Interviewer: The target is a nuclear transport factor 2 family protein from Oxalobacteraceae: MKIVFSFAVLTCSLLLSLHQPASAENTGVSEKQVGKIIGQFQDAIKNKDIAGFMGLFLREDVTWTAAYTDASVERYNASIKNTKEPLATRVQAGGSPRKFIESIAKNKAPQSEIFSNVRIDTDGDIAHVWFDYTFMVGTYKSAWGKESWQLVRTETGWKISAVTWSSEENPVQPDA

The starting nanobody is: EVQLVESGGGLVQAGGSLRLSCVASGIDIGNKSLAWYRQPPGNERDWVATIRAFEKFEADSVKGRFTVSRDNAKNTLYLQMNSLEPEDTATYYCWDRFYNIWGQGTLVTVSS

Here is the predicted structure of the unmutated complex.
């Protein structure tokens, strides 16, 4: 009875050692790794790097979905008033990461995204990223909003599995 | 200056094909919304086709015969017109929605 009690106390101490959070250190490493993905995403856009950009994604057909603001949709539809053109809707889900980066690579204009207020939340196996973005064409702010990523950790590193964003289109035209 | 310039119009026999071009200068057409319209002789301007960031639409009267596309490297919008019919006779215009700018037009005449 007393030896069993001493063994039970030792077992509890071992269980407490094994129940240390697996990963304040592992979560910190994962945050740094996901942080590198964010930087690589921005660099691939700036450098028009198709292969580098596509390497960040889990597969070709990941979720790639825009939600336009009500104001942007209303301005668009006002501009096509009295035409037979189909009205714009709030959601555009027909795009892909490949279509996006190929469009950037074909465009001669410098293009970039500026991120701010970046939040990374991870348990070391999956991650969520939330941030403010501005899409730039030269010095012109073309669109802005919020962007959300889902990521998974694979044998070859972290991969983006979904991207959704809100889009406010700049109502002010760039200088000619 | 900001300009849209159409070309590629002309006289063509029914059943023939043409490709219209609209070259933009002073603006970047990248992911912008651009459209083709046409004005038949004696009639109002009518919508033909639109290209948006990742979507394109053609009017029912031309669907399956006309295809809108763009080449961002050349800053150019295209209208491929196949199986042309006499009722396709019109002046064709390109339109940039964001700037609300029209080209001067290119005449397409389809003879029987």
């Amino acid at each position: 009875m007393k030896i069993v009690f001493s063994f039970a106390v030792l077992t509890c101490s071992l269980l407490l050692s094994l129940h240390q959070p697996a990963s304040a250190e592992n979560t910190g490493v994962s945050e740094k790794q996901v942080g590198k993905i964010i930087g690589q995403f921005q660099d691939a856009i700036k450098n028009k790097d198709i292969a580098g950009f596509m390497g960040l994604f889990l597969r070709e057909d990941v979720t790639w979905t825009a939600a336009y603001t009500d104001a942007s949709v209303e301005r668009y539809n006002a501009s096509i008033k009295n035409t037979k053109e189909p009205l714009a809707t709030r959601v555009q889900a027909g795009g892909s990461p490949r279509k996006f980066i190929e469009s950037i690579a074909k465009n001669k204009a410098p293009q970039s995204e500026i991120f701010s207020n970046v939040r990374i939340d991870t348990d070391g196996d999956i991650a969520h990223v939330w941030f403010d973005y501005t899409f730039m064409v030269g010095t012109y702010k073309s669109a802005w909003g919020k962007e959300s990523w889902q990521l998974v950790r694979t044998e070859t590193g972290w991969k983006i599995s979904a991207v959704t964003w809100s889009s406010e289109e700049n109502p002010v035209q760039p200088d000619a | 200056e900001v300009q849209l310039v159409e070309s590629g119009g002309g006289l063509v026999q029914a059943g023939g094909s043409l490709r219209l071009s609209c070259v933009a200068s002073g603006i970047d057409i990248g992911n912008k919304s651009l459209a083709w319209y046409r004005q038949p002789p004696g009639n109002e301007r009518d919508w033909v086709a639109t290209i948006r960031a990742f979507e394109k639409f053609e009017a029912d009267s031309v669907k399956g015969r006309f295809t809108v596309s763009r080449d961002n490297a050349k800053n150019t919008l295209y209208l491929q017109m196949n199986s042309l019919e006499p009722e396709d006779t019109a002046t064709y215009y390109c339109w940039d929605r964001f700037y609300n700018i029209w080209g001067q037009g290119t005449l397409v005449t389809v003879s029987s």

Designer: Every structure and binding outcome here is a computer prediction, not a measurement.

Interviewer: With each chain numbered sequentially, would a nanobody carrying R52Y and F54H outcompete the starting design?

Designer: No, it is predicted to lose badly. In the binder's CDR2 loop, Arg52 forms a salt bridge with target Glu85 and hydrogen bonds to Tyr76 and the Pro86 backbone, while Phe54 covers target Gln92 and Gly95. The variant has no reliable bound arrangement, and the two edits' effects cannot be separated.

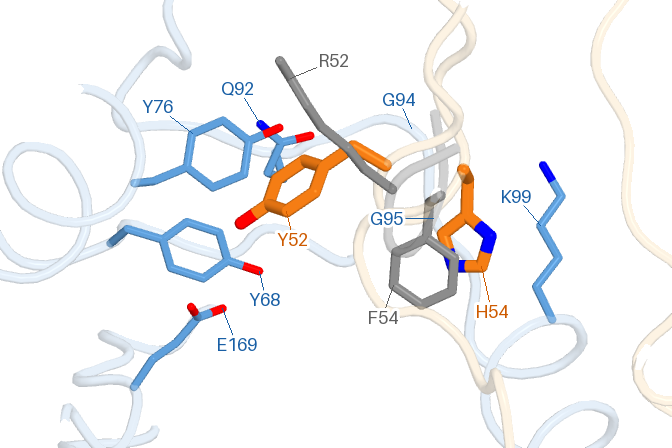
R52Y and F54H near target Tyr76, Gln92 and Gly95, with old side chains gray, new ones orange and target residues blue. Dashes in these pictures mark polar contacts in a single prediction; only those that persist from model to model count as bonds in the text.

Interviewer: Up, down or flat: binding after D28V with Y99F?

Designer: Up, by prediction, so this becomes the current lead. In CDR1, Val28 trades aspartate's hydrogen bond to target Asn107 for packing against Asn107 and Val137. In CDR3, Phe99 keeps tyrosine's contacts with target Gln173 and Pro174 and adds Pro171 and Val172. Both edits remove polar groups beside nonpolar surface, which may explain the gain, but neither can take sole credit.

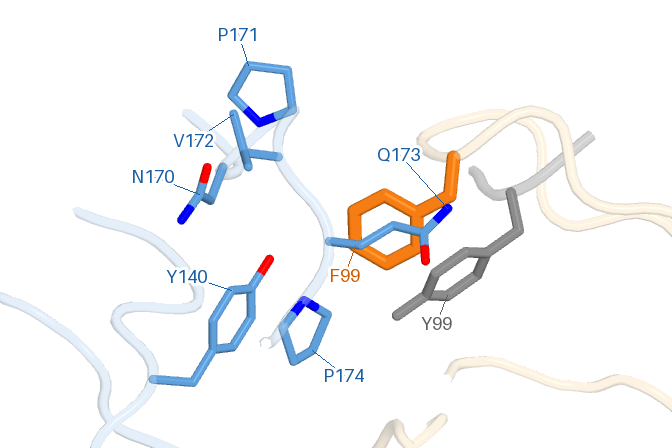
Y99F beside target Pro171, Val172, Gln173 and Pro174.

Interviewer: Can the F99M variant out-bind the current lead?

Designer: No, it is expected to fall short. Binder Met99 retains target Gln173 and Pro174 and reaches Tyr140, but gives up Pro171 and Val172. Binder Glu55 also loses a hydrogen bond to target Gln92. A flat ring probably suits this proline-rich loop better than a flexible chain.

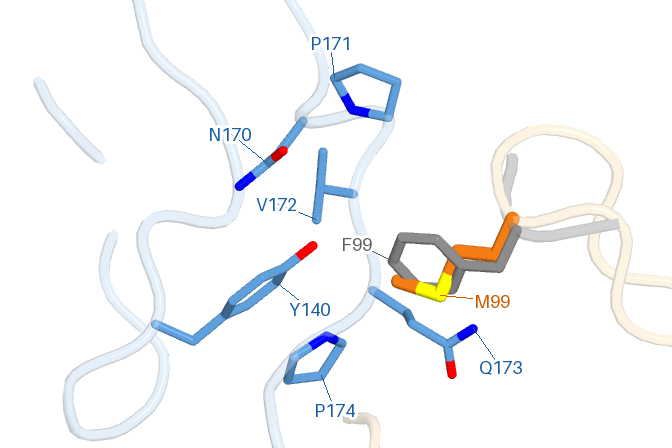
F99M with target Tyr140 and the stretch from Asn170 to Pro174.

Interviewer: Tell me plainly whether V28L with F54G helps or harms binding.

Designer: It harms predicted binding severely, leaving no dependable placement on the target. In the current lead, Val28 touches target Asn107 and Val137, and Phe54 spans target Gln92 through Gly95, plus Trp165. Glycine removes that whole ring and can loosen the backbone, making it the likelier cause, though this pair alone cannot establish that.

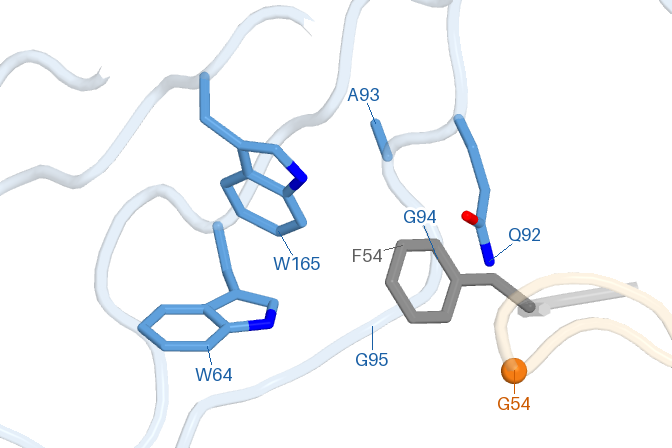
F54G with target Gln92, Ala93, Gly94, Gly95 and Trp165.

Interviewer: Would the N31F variant outcompete the current lead for the target?

Designer: Yes, the prediction is that it would. Binder Asn31 only grazes target Ser103, whereas Phe31 lies against Phe100, Ser103 and Ile104 on a target helix. The ring likely buries hydrophobic surface that the small amide leaves uncovered. N31F joins D28V and Y99F in the current lead.

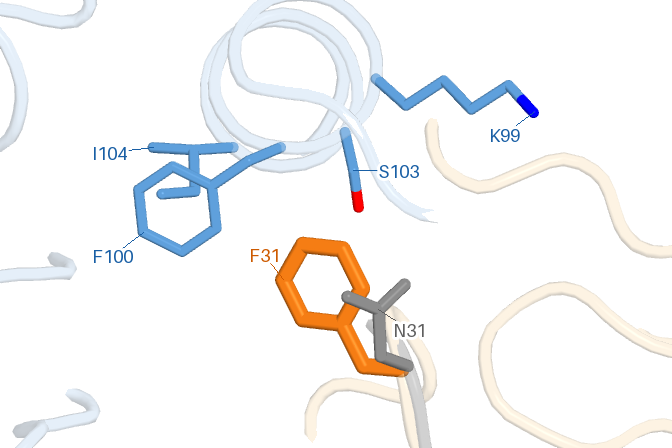
N31F beside target Phe100, Ser103 and Ile104.

Interviewer: Is binding up, down or flat after V28L alone?

Designer: Flat, as modelled, so valine stays. Binder Leu28 keeps target Asn107 and Val137 and extends to Gln111 without evident benefit. Leucine being tolerated here also points to F54G as the cause of the earlier collapse.

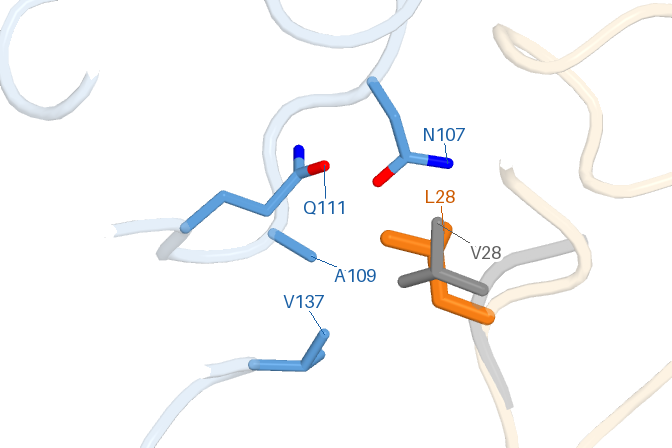
V28L among target Asn107, Ala109, Gln111 and Val137.

Interviewer: Can F98L out-bind the current lead?

Designer: Yes, it is predicted to, and the edit is carried forward. Binder Phe98 touches target Glu169, Asn170 and Pro171, while Leu98 keeps only Glu169 and Pro171. The contacts do not explain the gain, although a smaller side chain might fit more easily against this loop.

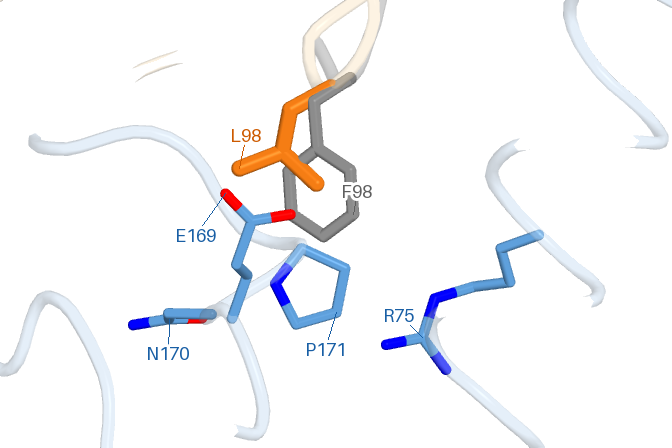
F98L near target Glu169, Asn170 and Pro171.

Interviewer: Does R52G with A53L help or harm?

Designer: It harms computed binding. Binder Gly52 loses arginine's contacts with target Tyr76, Glu85, Pro86 and Ala88, while Leu53 merely touches target Gln92, as alanine does. Binder Ser33 also loses its hydrogen bond to target Tyr76. Emptying position 52 is a plausible cause, but the leucine may contribute.

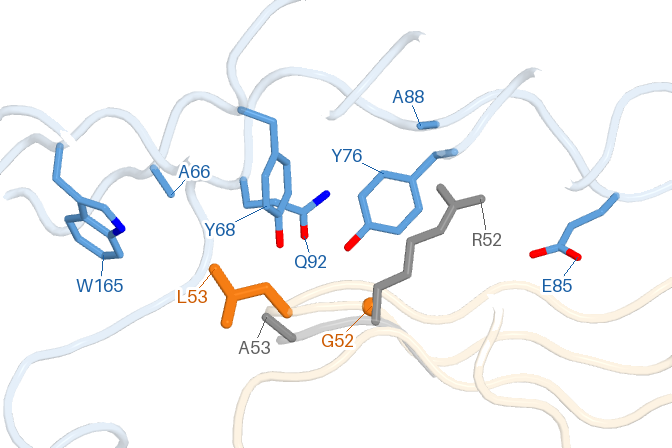
R52G and A53L with target Tyr76, Glu85, Ala88 and Gln92.

Interviewer: Would the T50L variant outcompete the current lead?

Designer: Plausibly not; the predictions look evenly matched, so threonine stays. Binder Thr50 hydrogen bonds to target Glu85, whereas leucine, lacking a hydroxyl, rests against Pro86. Binder Arg52 loses its salt bridge to target Glu85, but binder Asp46 gains one to target Lys84, which may compensate.

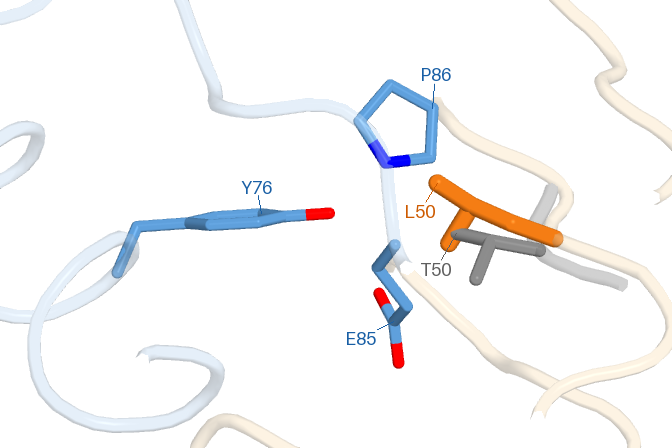
T50L beside target Tyr76, Glu85 and Pro86.

Interviewer: Up, down or flat after F31W?

Designer: Predicted binding is flat. Binder Trp31 keeps target Phe100, Ser103 and Ile104 and also reaches Phe135. There is room for a larger aromatic, but phenylalanine seems to capture the benefit already, and it stays.

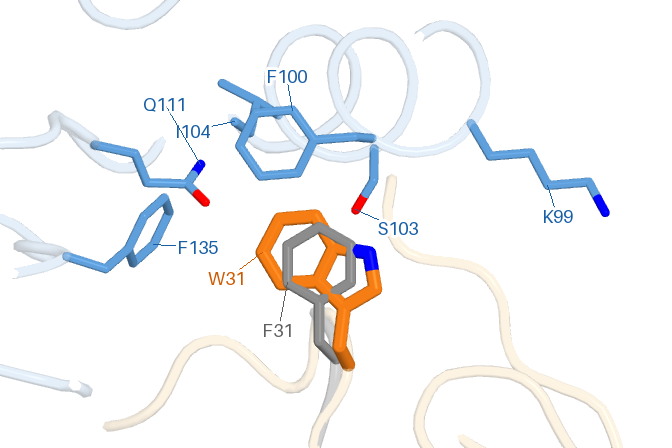
F31W among target Phe100, Ser103, Ile104 and Phe135.

Interviewer: Can the F54Y variant bind more tightly than the current lead?

Designer: No, the prediction is a tie. Binder Tyr54 meets the same target residues as phenylalanine: Gln92, Gly94, Gly95 and Lys99. Glycines leave backbone exposed for a flat ring to lie on, so the ring probably does the work and the hydroxyl adds little.

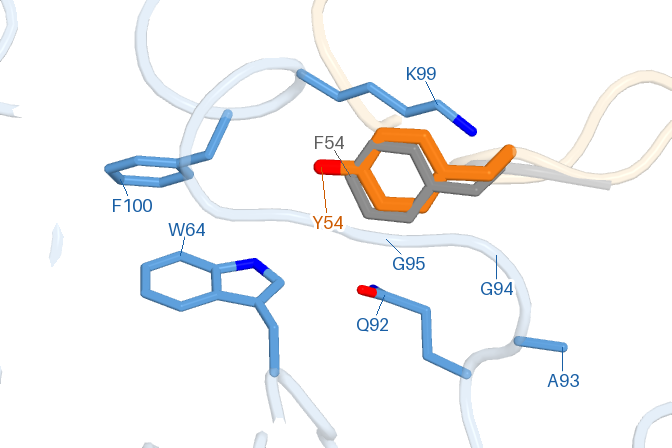
F54Y with target Gln92, Gly94, Gly95 and Lys99.

Interviewer: Plainly, does L98K help or harm?

Designer: Neither, really, as computed. Binder Lys98 stays against target Glu169 and exchanges Pro171 for Asn170, hydrogen bonding to its backbone. Meanwhile binder Arg97 loses its salt bridge to target Glu169. The gains and losses may cancel, and leucine is retained.

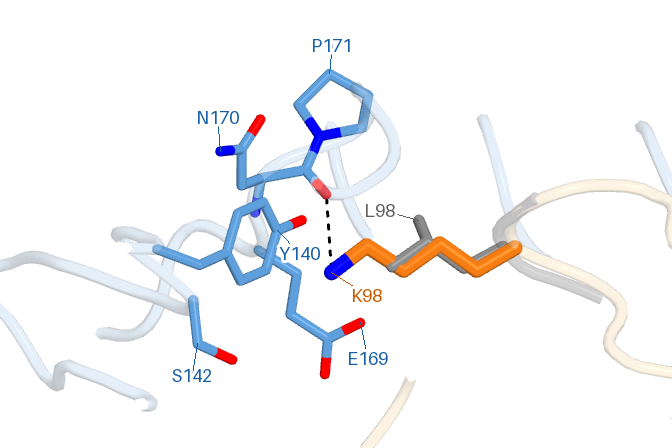
L98K near target Glu169, Asn170 and Pro171.

Interviewer: Would R52K outcompete the current lead?

Designer: Probably not; they are modelled as about equal. Binder Lys52 still leans on target Tyr76 but lacks arginine's hydrogen bonds, Ala88 contact and Glu85 salt bridge. Binder Asp46 gains a salt bridge with target Lys84. Arginine stays, though a long, positive side chain against that tyrosine may matter more than its exact polar network.

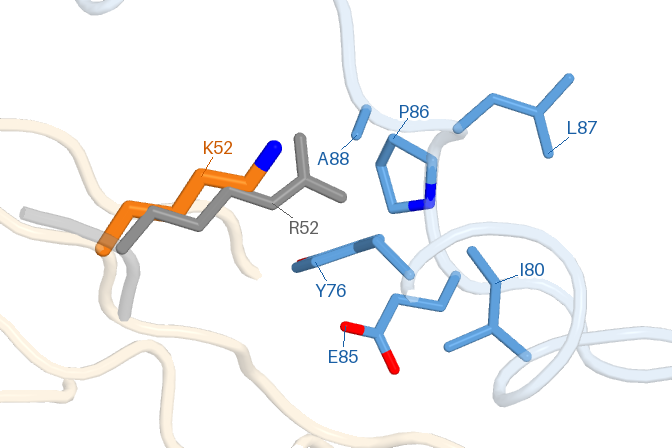
R52K with target Tyr76, Glu85, Pro86 and Ala88.

Interviewer: Up, down or flat with F54W and R97K together?

Designer: Flat in the prediction, so neither is kept. Binder Trp54 preserves phenylalanine's contacts, adding target Phe100 and a hydrogen bond to Gln92. Binder Lys97 keeps target Tyr76, leaves Ser79 and pairs its charge with Glu85 instead of Glu169. Both edits could be neutral, or they could offset each other.

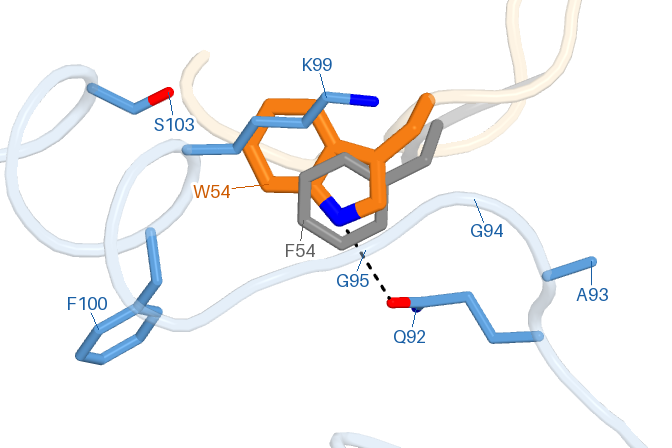
F54W beside target Gln92, Gly94, Gly95, Lys99 and Phe100.

Interviewer: Can F31V with F99N out-bind the current lead?

Designer: No, it is expected to fall far short. Binder Val31 touches target Val137 instead of the helix, and binder Asn99 holds only Gln173 of the target's proline-rich loop. Binder Val2 and Ile27 lose that loop too. Removing both rings probably weakens separate hydrophobic anchors at once.

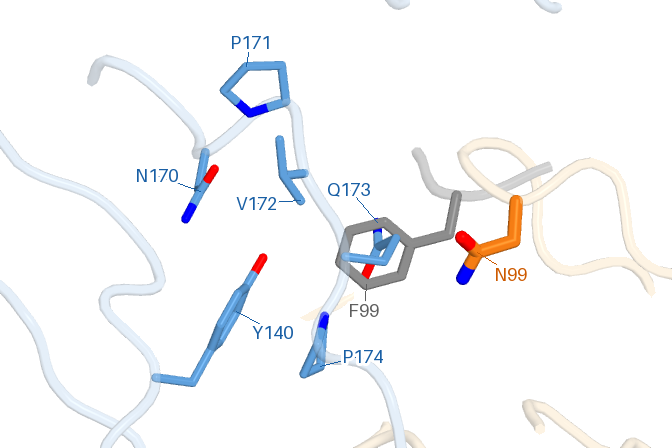
F99N near target Pro171, Val172, Gln173 and Pro174.

Interviewer: Tell me whether F31N with F99R helps or harms.

Designer: It greatly harms predicted binding. Binder Asn31 makes no lasting contact where phenylalanine covers the target helix, and Arg99 keeps only target Gln173, losing Pro171, Val172 and Pro174. Polar side chains appear to be poor substitutes on these largely nonpolar patches, though each edit's share is unknown.

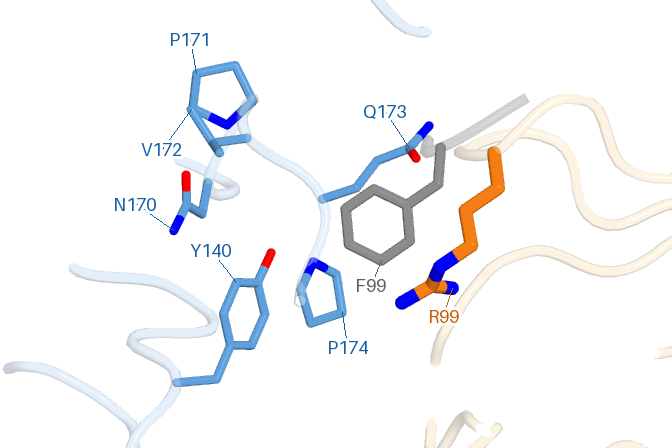
F99R with the target stretch from Asn170 to Pro174.

Interviewer: Would F31W with F99S outcompete the current lead?

Designer: No, it is predicted to lose. Binder Trp31 holds the target helix and adds Phe135, but binder Ser99 retains only target Gln173. Since F31W alone makes little difference, the loss points to F99S, presumably because serine is too small and polar to cover the prolines and valine.

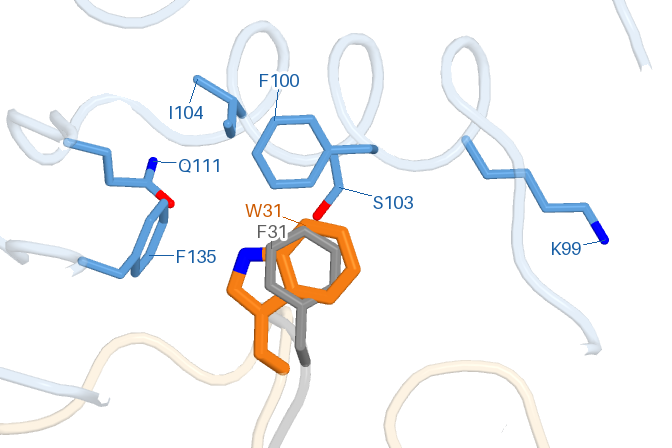
F31W beside target Phe100, Ser103, Ile104 and Phe135.

Interviewer: Up, down or flat: binding after F31I and F54N?

Designer: Far down, as modelled, and the binder shifts on the target. Binder Ile31 loses the helix and finds no stable partner, while Asn54 keeps target Gly94 but loses Gln92, Gly95 and Lys99. Hydrophobicity alone may not suffice at position 31, though the paired edit leaves that uncertain.

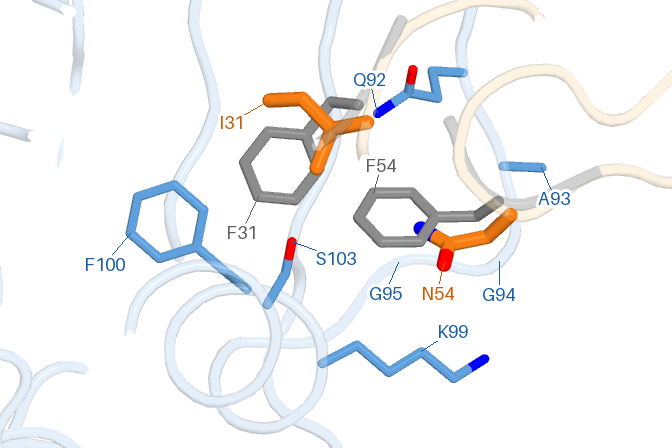
F31I and F54N with target Gln92, Gly94, Lys99, Phe100 and Ser103.

Interviewer: Which design comes out best overall?

Designer: The one carrying D28V, N31F, F98L and Y99F. It has a confidently modelled interface and is predicted to bind far better than the start: EVQLVESGGGLVQAGGSLRLSCVASGIVIGFKSLAWYRQPPGNERDWVATIRAFEKFEADSVKGRFTVSRDNAKNTLYLQMNSLEPEDTATYYCWDRLFNIWGQGTLVTVSS

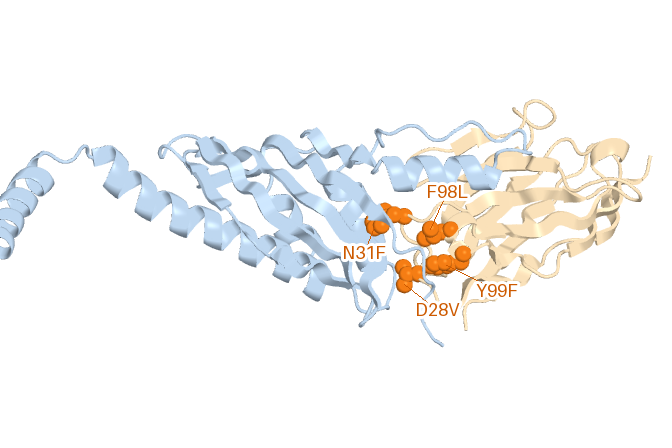
The final complex, with the target pale blue, the binder pale orange and side chains that differ from the start as orange spheres.

Interviewer: What does this target want from a binder?

Designer: The predictions favor aromatic rings on separate patches. Binder position 31 takes phenylalanine or tryptophan against target Phe100, Ser103 and Ile104. Position 54 takes phenylalanine or tyrosine over the target's Gln92 to Gly95 loop. Position 99 does best with phenylalanine along target Pro171 to Pro174.

Around those, they favor valine or leucine at binder position 28, near target Val137, and leucine or lysine over phenylalanine at 98. Position 52 accepts arginine or lysine against target Tyr76, and the polar contacts around target Glu85 and Glu169 can rearrange with little predicted effect.

They argue against methionine or serine at 99 and, from paired edits, against stripping the side chain at 52 or replacing the rings at 31 and 54 with smaller or polar residues. Once a patch is covered, extra bulk brings no clear predicted gain.